# A nanobody on the loops of a bacterial glyoxalase-family protein

The surface this nanobody covers is made mostly of loops, with short stretches of helix and strand alongside. Prolines and other nonpolar side chains lie there among acidic residues and exposed backbone. The target is a bacterial glyoxalase/bleomycin resistance protein/dioxygenase, and the binder is a 120-residue VHH domain.

Target sequence: MDYKFSHIGIPTTENKNWDGFYEPGKIHYTEFNKDEYSIEWVKFDADSPMPELMRTVPHVAYFVDNMEDALQGKDILVDTFSPAEGVRVAFIKHNGTPVEFMEVKE

Starting binder sequence: EVQLVESGGGLVQPGGSLTLSCAASGSIASAFYLAWYRQAPGKKRELVAEISTSGSTYYMDSVKGRFTISRDNAKNSVYLQMNSLRAEDTAVYYCAASLLTDDDTYKKHWGQGTLVTVSS

Predicted complex (target, then binder):
Amino acid sequence: MDYKFSHIGIPTTENKNWDGFYEPGKIHYTEFNKDEYSIEWVKFDADSPMPELMRTVPHVAYFVDNMEDALQGKDILVDTFSPAEGVRVAFIKHNGTPVEFMEVKE
Amino acid sequence: EVQLVESGGGLVQPGGSLTLSCAASGSIASAFYLAWYRQAPGKKRELVAEISTSGSTYYMDSVKGRFTISRDNAKNSVYLQMNSLRAEDTAVYYCAASLLTDDDTYKKHWGQGTLVTVSS
């Protein structure tokens, strides 16, 4: 399985000029494609349902060709969901660190 | 442990309609998301539709405009209305719910599946 680096997500308590809001997770975010360092800044509302690890520890995100193959044998943090059309994501725990897999359909 | 039970599958002619239902044995009000997946013989399981706690929905391209997902938290149920059915919609349909575990993770729970066959 080849992983192609996508971005780093960094939780913050600072108010920023958010690019979007992912309502199911109560997550305000900036677009990493606009960031010189490929950082996605994220702020979780107090009522966010997301796991504490995801809300407190930066994550690294990688593109994968096949989500099911990438997840085989992994320690699941948040199993696969679709935050946008044509995109599936999942989060795993790797030595206590959240790692995001992103599958983008061509 | 929450169990998911699908119903409403069957044999239908092309152009027909079916409503799939998924009943949960416990509360789904705080489920991160609910979804329908399908698996045709020899194919990988694929996401068909999902619905968030707020009612936001997503659909695979091939079903947009034909299928509608909905949820009824009071009945602990999720539904898939399938219209204008085509032969390629033939598959076992699975209900899925992303539920919080004791370990502060979200893991997907699956129903046993209900078969939809679209054939003349």

All structures and changes in binding described here come from computation, not measurement. Residues are numbered sequentially along each chain, without an antibody numbering scheme.

In the starting model, all three of the binder's complementarity-determining regions (CDRs) touch the target. Each step mutates the current lead, meaning the best design so far, and compares the variant with it. Mutations carry forward only when the variant becomes the lead.

## CDR2 and CDR3 on the flanks of the site

Step 1 makes Thr105Phe, and the predicted consequence for complex formation is a large loss. The original threonine, in CDR3, rests against the target's Leu77. A phenyl ring might seem a natural partner for leucine, but the variant cannot be placed reliably on the target. The ring may be too bulky, though there are no dependable contacts to confirm this.

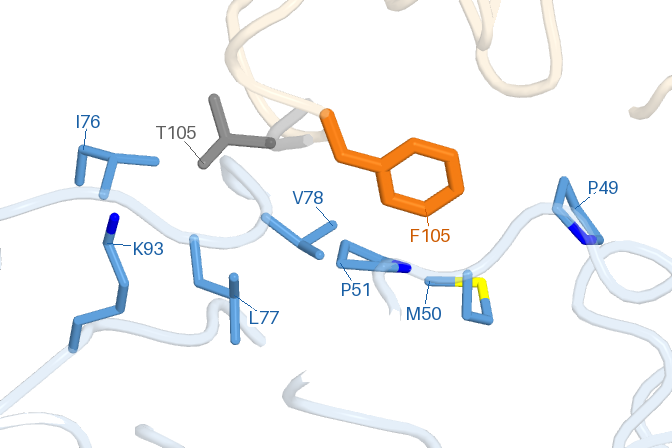
Thr105Phe laid onto the earlier pose, with the old side chain gray, the new one orange and target residues, including Ile76, Leu77 and Val78, blue. In every panel, a dashed line is a polar contact in that particular model; the text goes by what most predictions agree on, which may be fewer bonds.

As far as binding goes, Ser52Arg in step 2 is predicted to be highly detrimental. This small CDR2 serine sits against the target's Pro24. Arginine is far longer and carries a charge, and with it the model settles on no trustworthy arrangement. A shortage of room is one plausible cause.

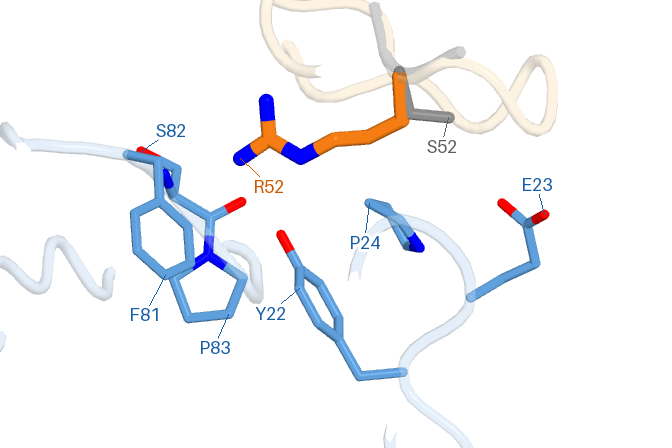
Ser52Arg superimposed on the earlier pose, near the target's Tyr22, Glu23, Pro24 and Phe81.

The Tyr106Arg variant of step 3 is computed to be a far worse binder than the current lead. Tyr106 in CDR3 lies against the target's Pro49, Pro51 and Val78 and hydrogen-bonds to the backbone of Pro49, while its own backbone pairs with target residues Leu77 and Asp79. The variant's position is uncertain, but a flexible, charged chain is probably a poor substitute for a ring in these nonpolar surroundings.

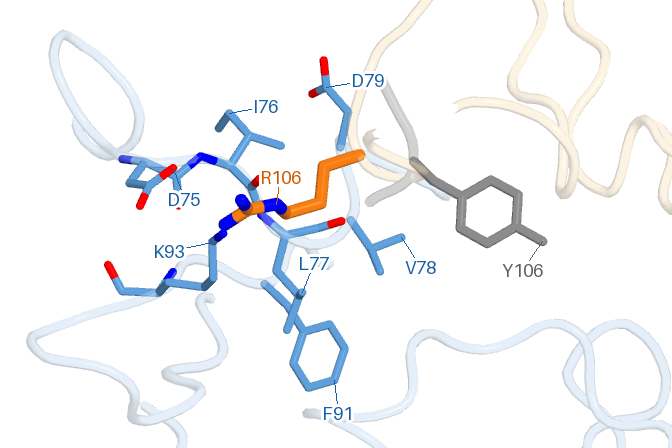
Tyr106Arg overlaid on the earlier pose, beside the target's Leu77, Val78 and Asp79.

With Asp104Arg in step 4, modelled engagement with the target likely fades sharply. The binder's Asp104 touches the target's Pro51 and hydrogen-bonds to the backbone of its Glu52, close to that residue's negative charge. Reversing the charge looks attractive on paper, yet no credible complex emerges. The short aspartate's fit may matter more than the repulsion.

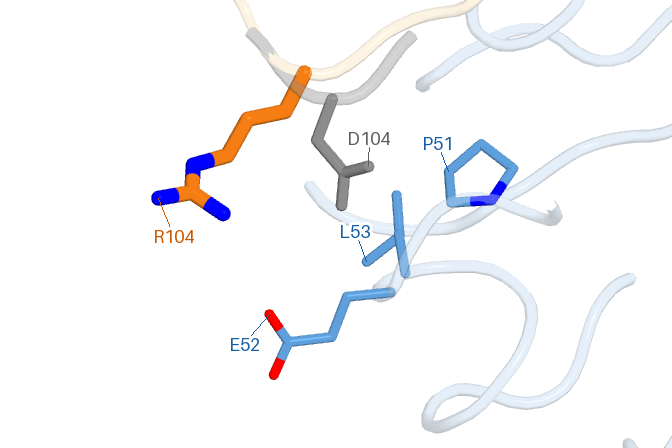
Asp104Arg with the target's Pro51, Glu52 and Leu53.

## CDR3 along the target loop from Leu77 to Phe81

If the binder undergoes Ser98Leu, as in step 5, its complex is predicted to form much more readily. Serine at this CDR3 position makes no lasting contact, whereas leucine reaches the target's Asp79 and Phe81. The larger nonpolar side chain probably fills a gap and shields part of the aromatic ring from water. This variant becomes the current lead.

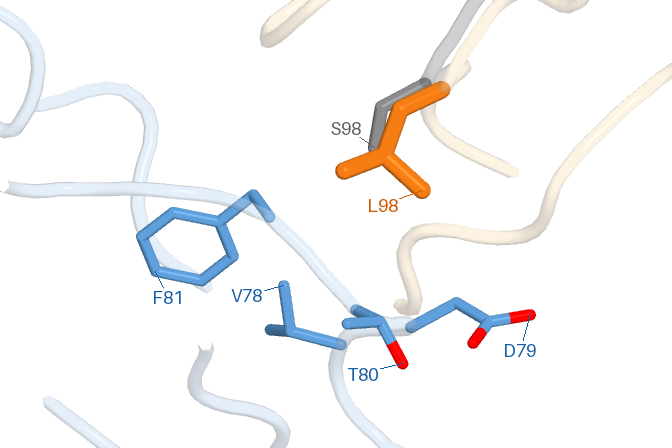
Ser98Leu beside target residues Val78 to Phe81.

Step 6 tries Tyr106Leu, and the computed result for complex formation is a loss. Leucine preserves the backbone pairing and packs against the target's Met50, Pro51 and Val78, but gives up both the packing and the hydrogen bond at its Pro49. New contacts from the binder's Tyr33, Ser54 and Leu100 do not compensate. Nonpolar bulk apparently does only part of tyrosine's job.

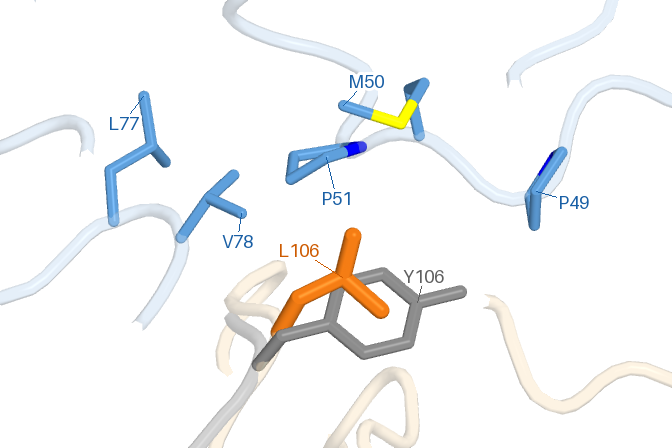
Tyr106Leu among the target's Pro49, Met50, Pro51 and Val78.

## Around the target's Pro24 and Phe81

For predicted binding, Thr53Ile in step 7 is neutral. Threonine in CDR2 only grazes the target's Pro24, and isoleucine settles against it. Meanwhile the binder's Ser54 exchanges its hydrogen bond to the target's Glu23 for simple packing. The two effects may cancel, and the lead keeps threonine.

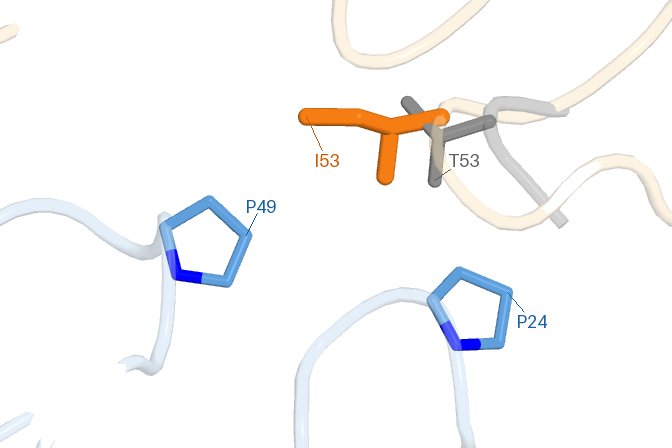
Thr53Ile with the target's Pro24 and Pro49.

Step 8's Ser52Ile variant is modelled as a much weaker binder than the current lead. Isoleucine still touches the target's Pro24, but its neighbours suffer. The binder's Phe32 leaves target Pro49, and its Tyr33 and Glu50 lose their respective hydrogen bonds to the target's Tyr22 and Ser82 backbone. Together with the arginine result, this suggests that position 52 has room only for a small side chain.

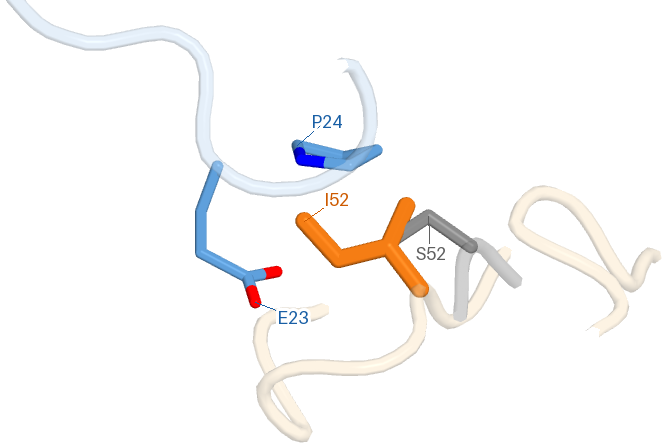
Ser52Ile next to the target's Glu23 and Pro24.

After Phe32His in step 9, engagement with the target is expected to fall steeply. Phe32 in CDR1 spans the target's Pro24, Pro49, Met50 and Phe81, linking separate segments of the chain. Histidine keeps only Pro24 and Met50. Its smaller, more polar ring seems ill suited to covering this broad hydrophobic patch.

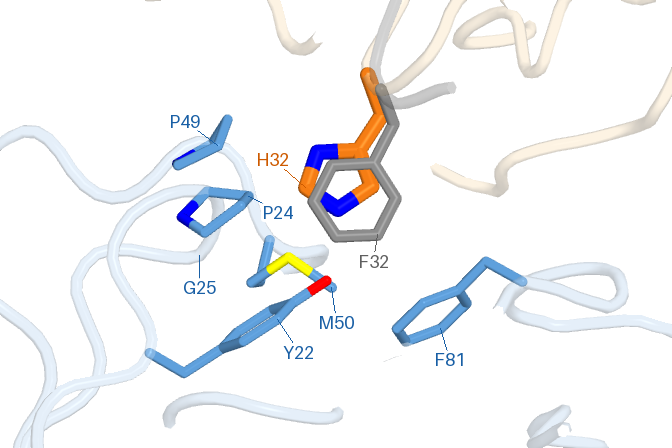
Phe32His amid the target's Pro24, Pro49, Met50 and Phe81.

When step 10 combines Phe32Ile and Tyr106Lys, the complex is predicted to form far less readily. Ile32 holds the target's Pro24 and Phe81 but misses its Pro49 and Met50. Lys106 retains the hydrogen bonds seen with tyrosine, yet no longer packs against target Pro49. The whole binder shifts, making new contacts while others break, including that of its Ser52 with target Pro24. Both aromatic rings go at once, so their shares of the loss cannot be separated.

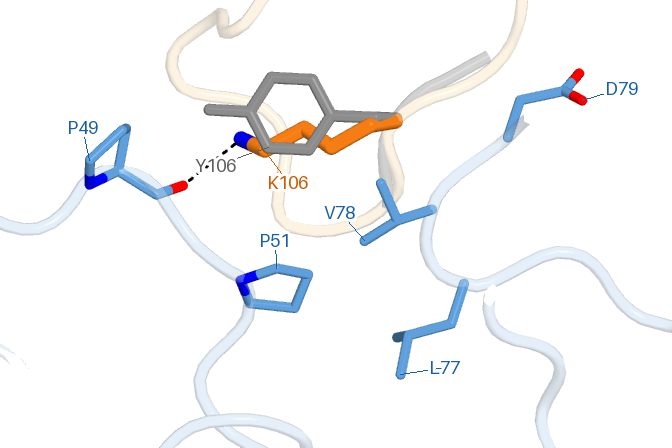
Tyr106Lys with the target's Pro49, Pro51 and Leu77 to Asp79.

Step 11 introduces Ser54Asn, which makes no appreciable difference to predicted complex formation. Serine in CDR2 hydrogen-bonds to the target's Glu23, while asparagine instead leans on both Glu23 and the adjacent Pro24. This looks like an even trade of a polar bond for packing, and the mutation is not kept.

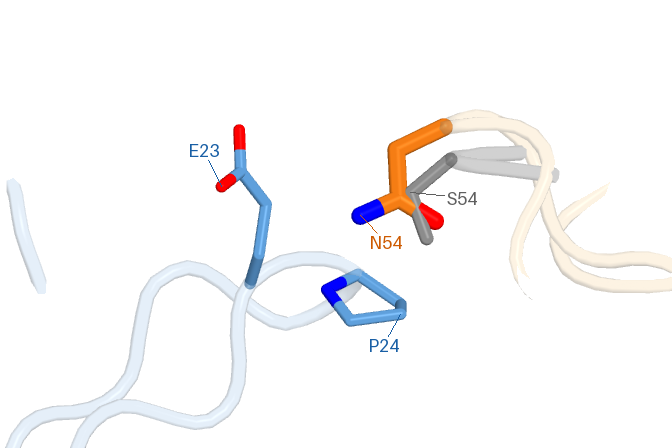
Ser54Asn beside the target's Glu23 and Pro24.

In step 12, Thr53Tyr together with Leu98Tyr is strongly detrimental to computed binding. In the lead, Thr53 skims the target's Pro24 and Leu98 lies against the target's Asp79 and Phe81. With two tyrosines, no dependable binding geometry is found. Either ring could crowd the interface, but this step cannot tell us which, if either, does.

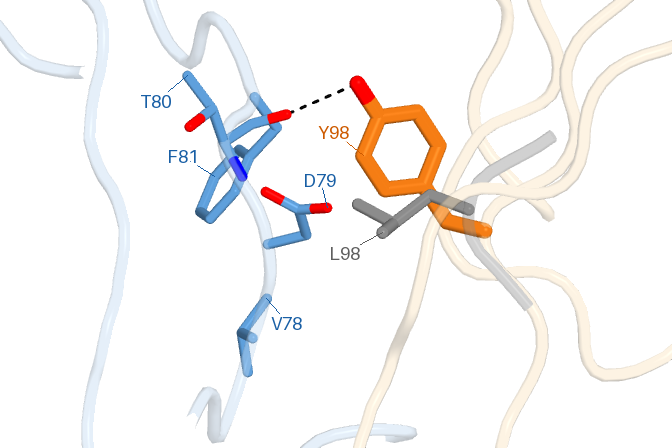
Leu98Tyr alongside target residues Val78 to Phe81.

The Ser54Val variant of step 13 is predicted to bind better than the current lead. Valine gives up the hydrogen bond to the target's Glu23 and packs against that residue and the neighbouring Pro24. Asparagine reaches the same partners without benefit, so the advantage probably comes from valine's compact, nonpolar surface meeting the proline ring and the glutamate's carbon chain. The new lead carries Ser98Leu and Ser54Val.

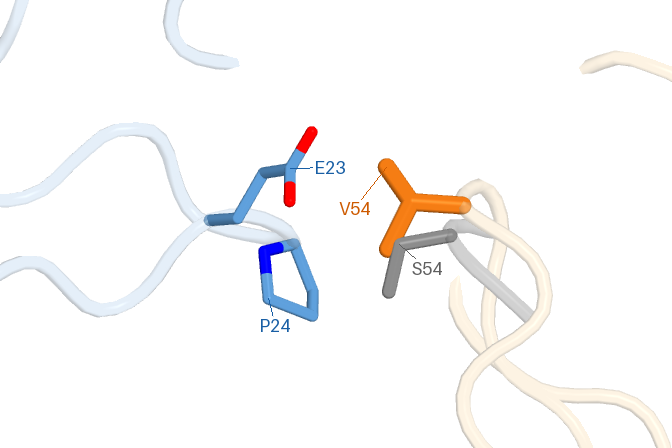
Ser54Val with the target's Glu23 and Pro24.

## Between the target's Tyr22 and Ser82

With Tyr33Ile and Glu50Met in step 14, modelled engagement likely weakens. Tyr33 in CDR1 hydrogen-bonds to the target's Tyr22 and Ser82 backbone, and Glu50 in CDR2 bonds to both the backbone and side chain of that serine. Isoleucine keeps only tyrosine's packing against target Phe81, and methionine merely brushes target Pro24. Losing this polar network plausibly outweighs a new hydrogen bond from the binder's Ser56 to target Glu23, though neither mutation is tested alone.

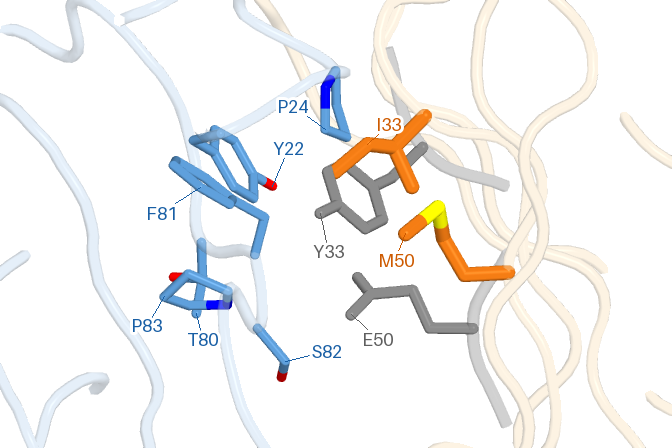
Tyr33Ile and Glu50Met near the target's Tyr22, Pro24, Phe81 and Ser82.

Given Thr53Asn and Tyr58Val in step 15, the complex is expected to form more readily. Where threonine hardly reaches the target's Pro24, asparagine packs against it and hydrogen-bonds to its backbone. Val58, also in CDR2, touches the target's Ser82 and Glu85, as tyrosine does. Elsewhere, the binder's Phe32 trades target Gly25 and Pro49 for Val78, and its Tyr106 picks up packing on that proline. The new hydrogen bond is an appealing explanation, but the gain belongs to the pair. Both mutations join the current lead.

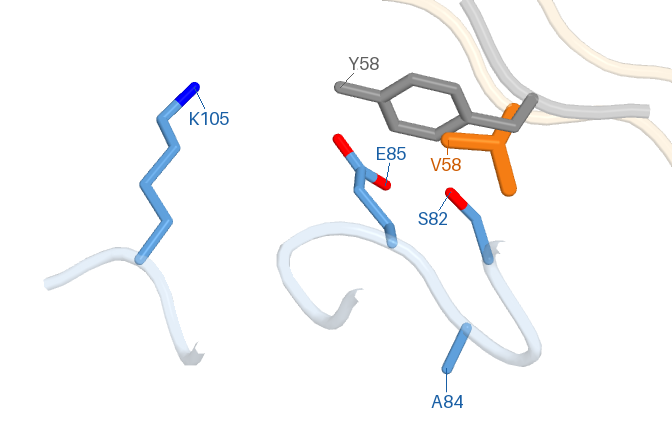
Tyr58Val by the target's Ser82, Ala84 and Glu85.

## CDR2 and its neighbouring loops

Step 16 pairs Asn53Leu with Asp104Val, and the predicted effect on complex formation is a heavy loss. Leu53 leaves the target's Pro24 for its Pro49, while Val104 makes only glancing contact with target Pro51 and Leu77. Each mutation removes a hydrogen bond to the target's backbone, at Pro24 and Glu52 respectively. Added hydrophobicity seems unable to replace those bonds, although the individual costs are unknown.

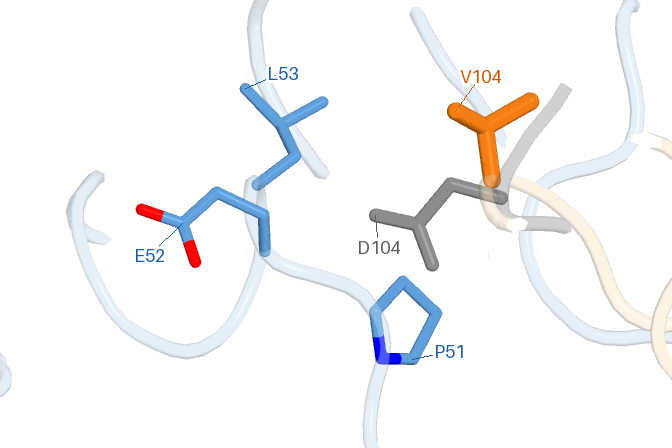
Asp104Val facing the target's Pro51, Glu52 and Leu53.

For binding, Tyr33Leu with Asn53Asp in step 17 is computed to be detrimental. Leu33 stays on the target's Phe81 but cannot reproduce tyrosine's hydrogen bonds to target Tyr22 and Ser82. Asp53 holds no persistent contact. Aspartate resembles asparagine in shape but lacks its side-chain hydrogen-bond donor, which may explain why it lets go of target Pro24. Either mutation could account for the decline.

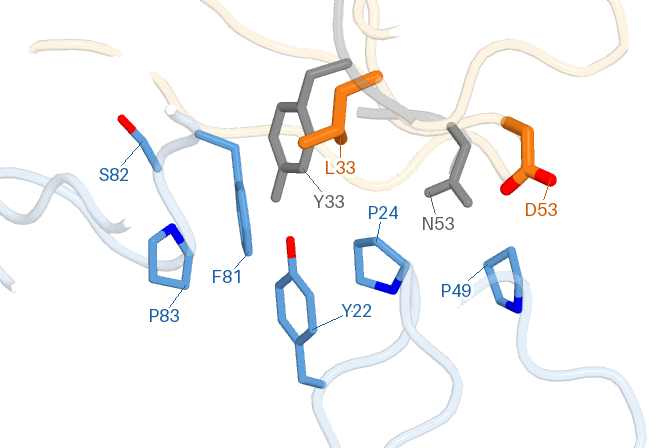
Tyr33Leu and Asn53Asp with the target's Tyr22, Pro24, Phe81 and Ser82.

The Val54Gly variant of step 18 is predicted to be a poorer binder than the current lead. Without a side chain, the position loses the target's Pro24 and scarcely meets its Glu23. The binder's Tyr33 also slips away from target Ser82. This supports the idea that valine's packing is useful, and glycine may additionally loosen the loop.

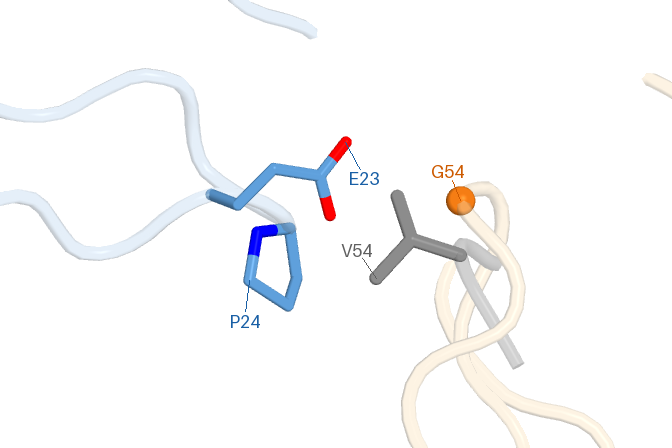
Val54Gly opposite the target's Glu23 and Pro24.

With Ser52Asn and Lys107Pro in step 19, computed engagement likely drops a long way. In the lead, Ser52 touches the target's Pro24 and Lys107, in CDR3, touches the target's Ile76. The variant's placement is too uncertain to read contacts from. Asparagine may be too large for position 52, or proline may distort the backbone beside the binder's Tyr106. Neither mutation is kept.

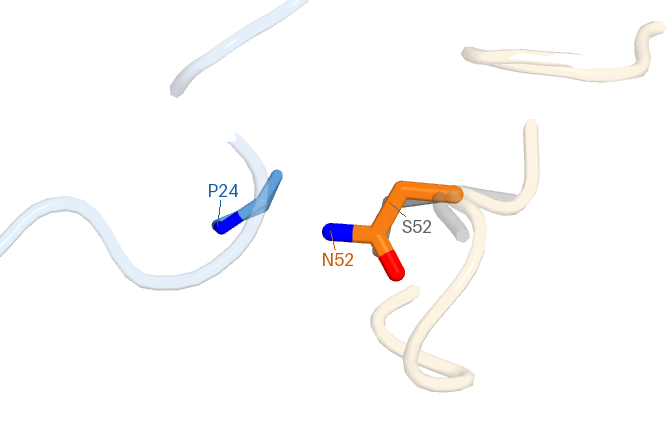
Ser52Asn laid onto the earlier pose, next to the target's Pro24.

## The whole interface

The best design in the series is the lead from step 15, carrying Thr53Asn, Ser54Val, Tyr58Val and Ser98Leu. It is predicted to bind far better than the starting design, and its interface is modelled with confidence.

Final binder sequence: EVQLVESGGGLVQPGGSLTLSCAASGSIASAFYLAWYRQAPGKKRELVAEISNVGSTVYMDSVKGRFTISRDNAKNSVYLQMNSLRAEDTAVYYCAALLLTDDDTYKKHWGQGTLVTVSS

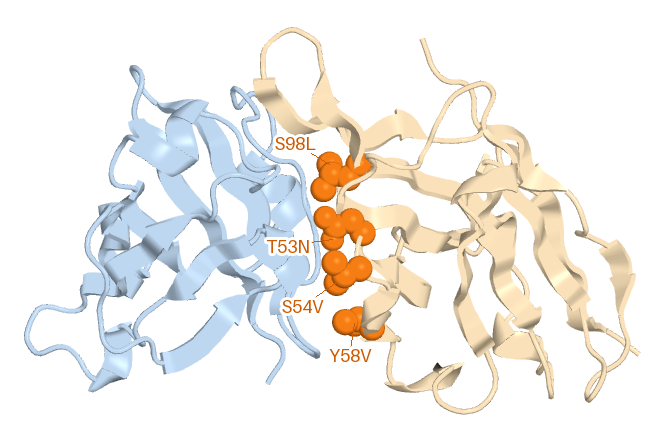
The final complex, with the target pale blue, the binder pale orange and the side chains that differ from the start shown as orange spheres.

The predictions favor a binder that covers the target's nonpolar patches with side chains of the appropriate size. On the binder, that means aromatic Phe32 across the target's Pro24, Met50 and Phe81, and Tyr106 against the target's Pro49, Pro51 and Val78. Leucine at binder position 98 brings the largest predicted gain, and a compact nonpolar valine at 54 adds to it. Valine also serves at 58, though it is tested only alongside Asn53.

They also favor polar groups that hydrogen-bond to exposed target backbone: the binder's Tyr33 and Glu50 at target Ser82, its Asn53 at target Pro24, and its Asp104 at target Glu52. Much of this evidence comes from paired mutations, so it supports the pattern more firmly than any one residue.

The changes to avoid in the binder, by these predictions, are enlarging Ser52, putting a bulky ring at 105, replacing the aromatic rings at 32 and 106, and trading the backbone-binding side chains for nonpolar ones. Although the site has several acidic residues, arginine fares badly at binder positions 52, 104 and 106. Close fit and backbone hydrogen bonds appear to be better guides here than opposite charge alone.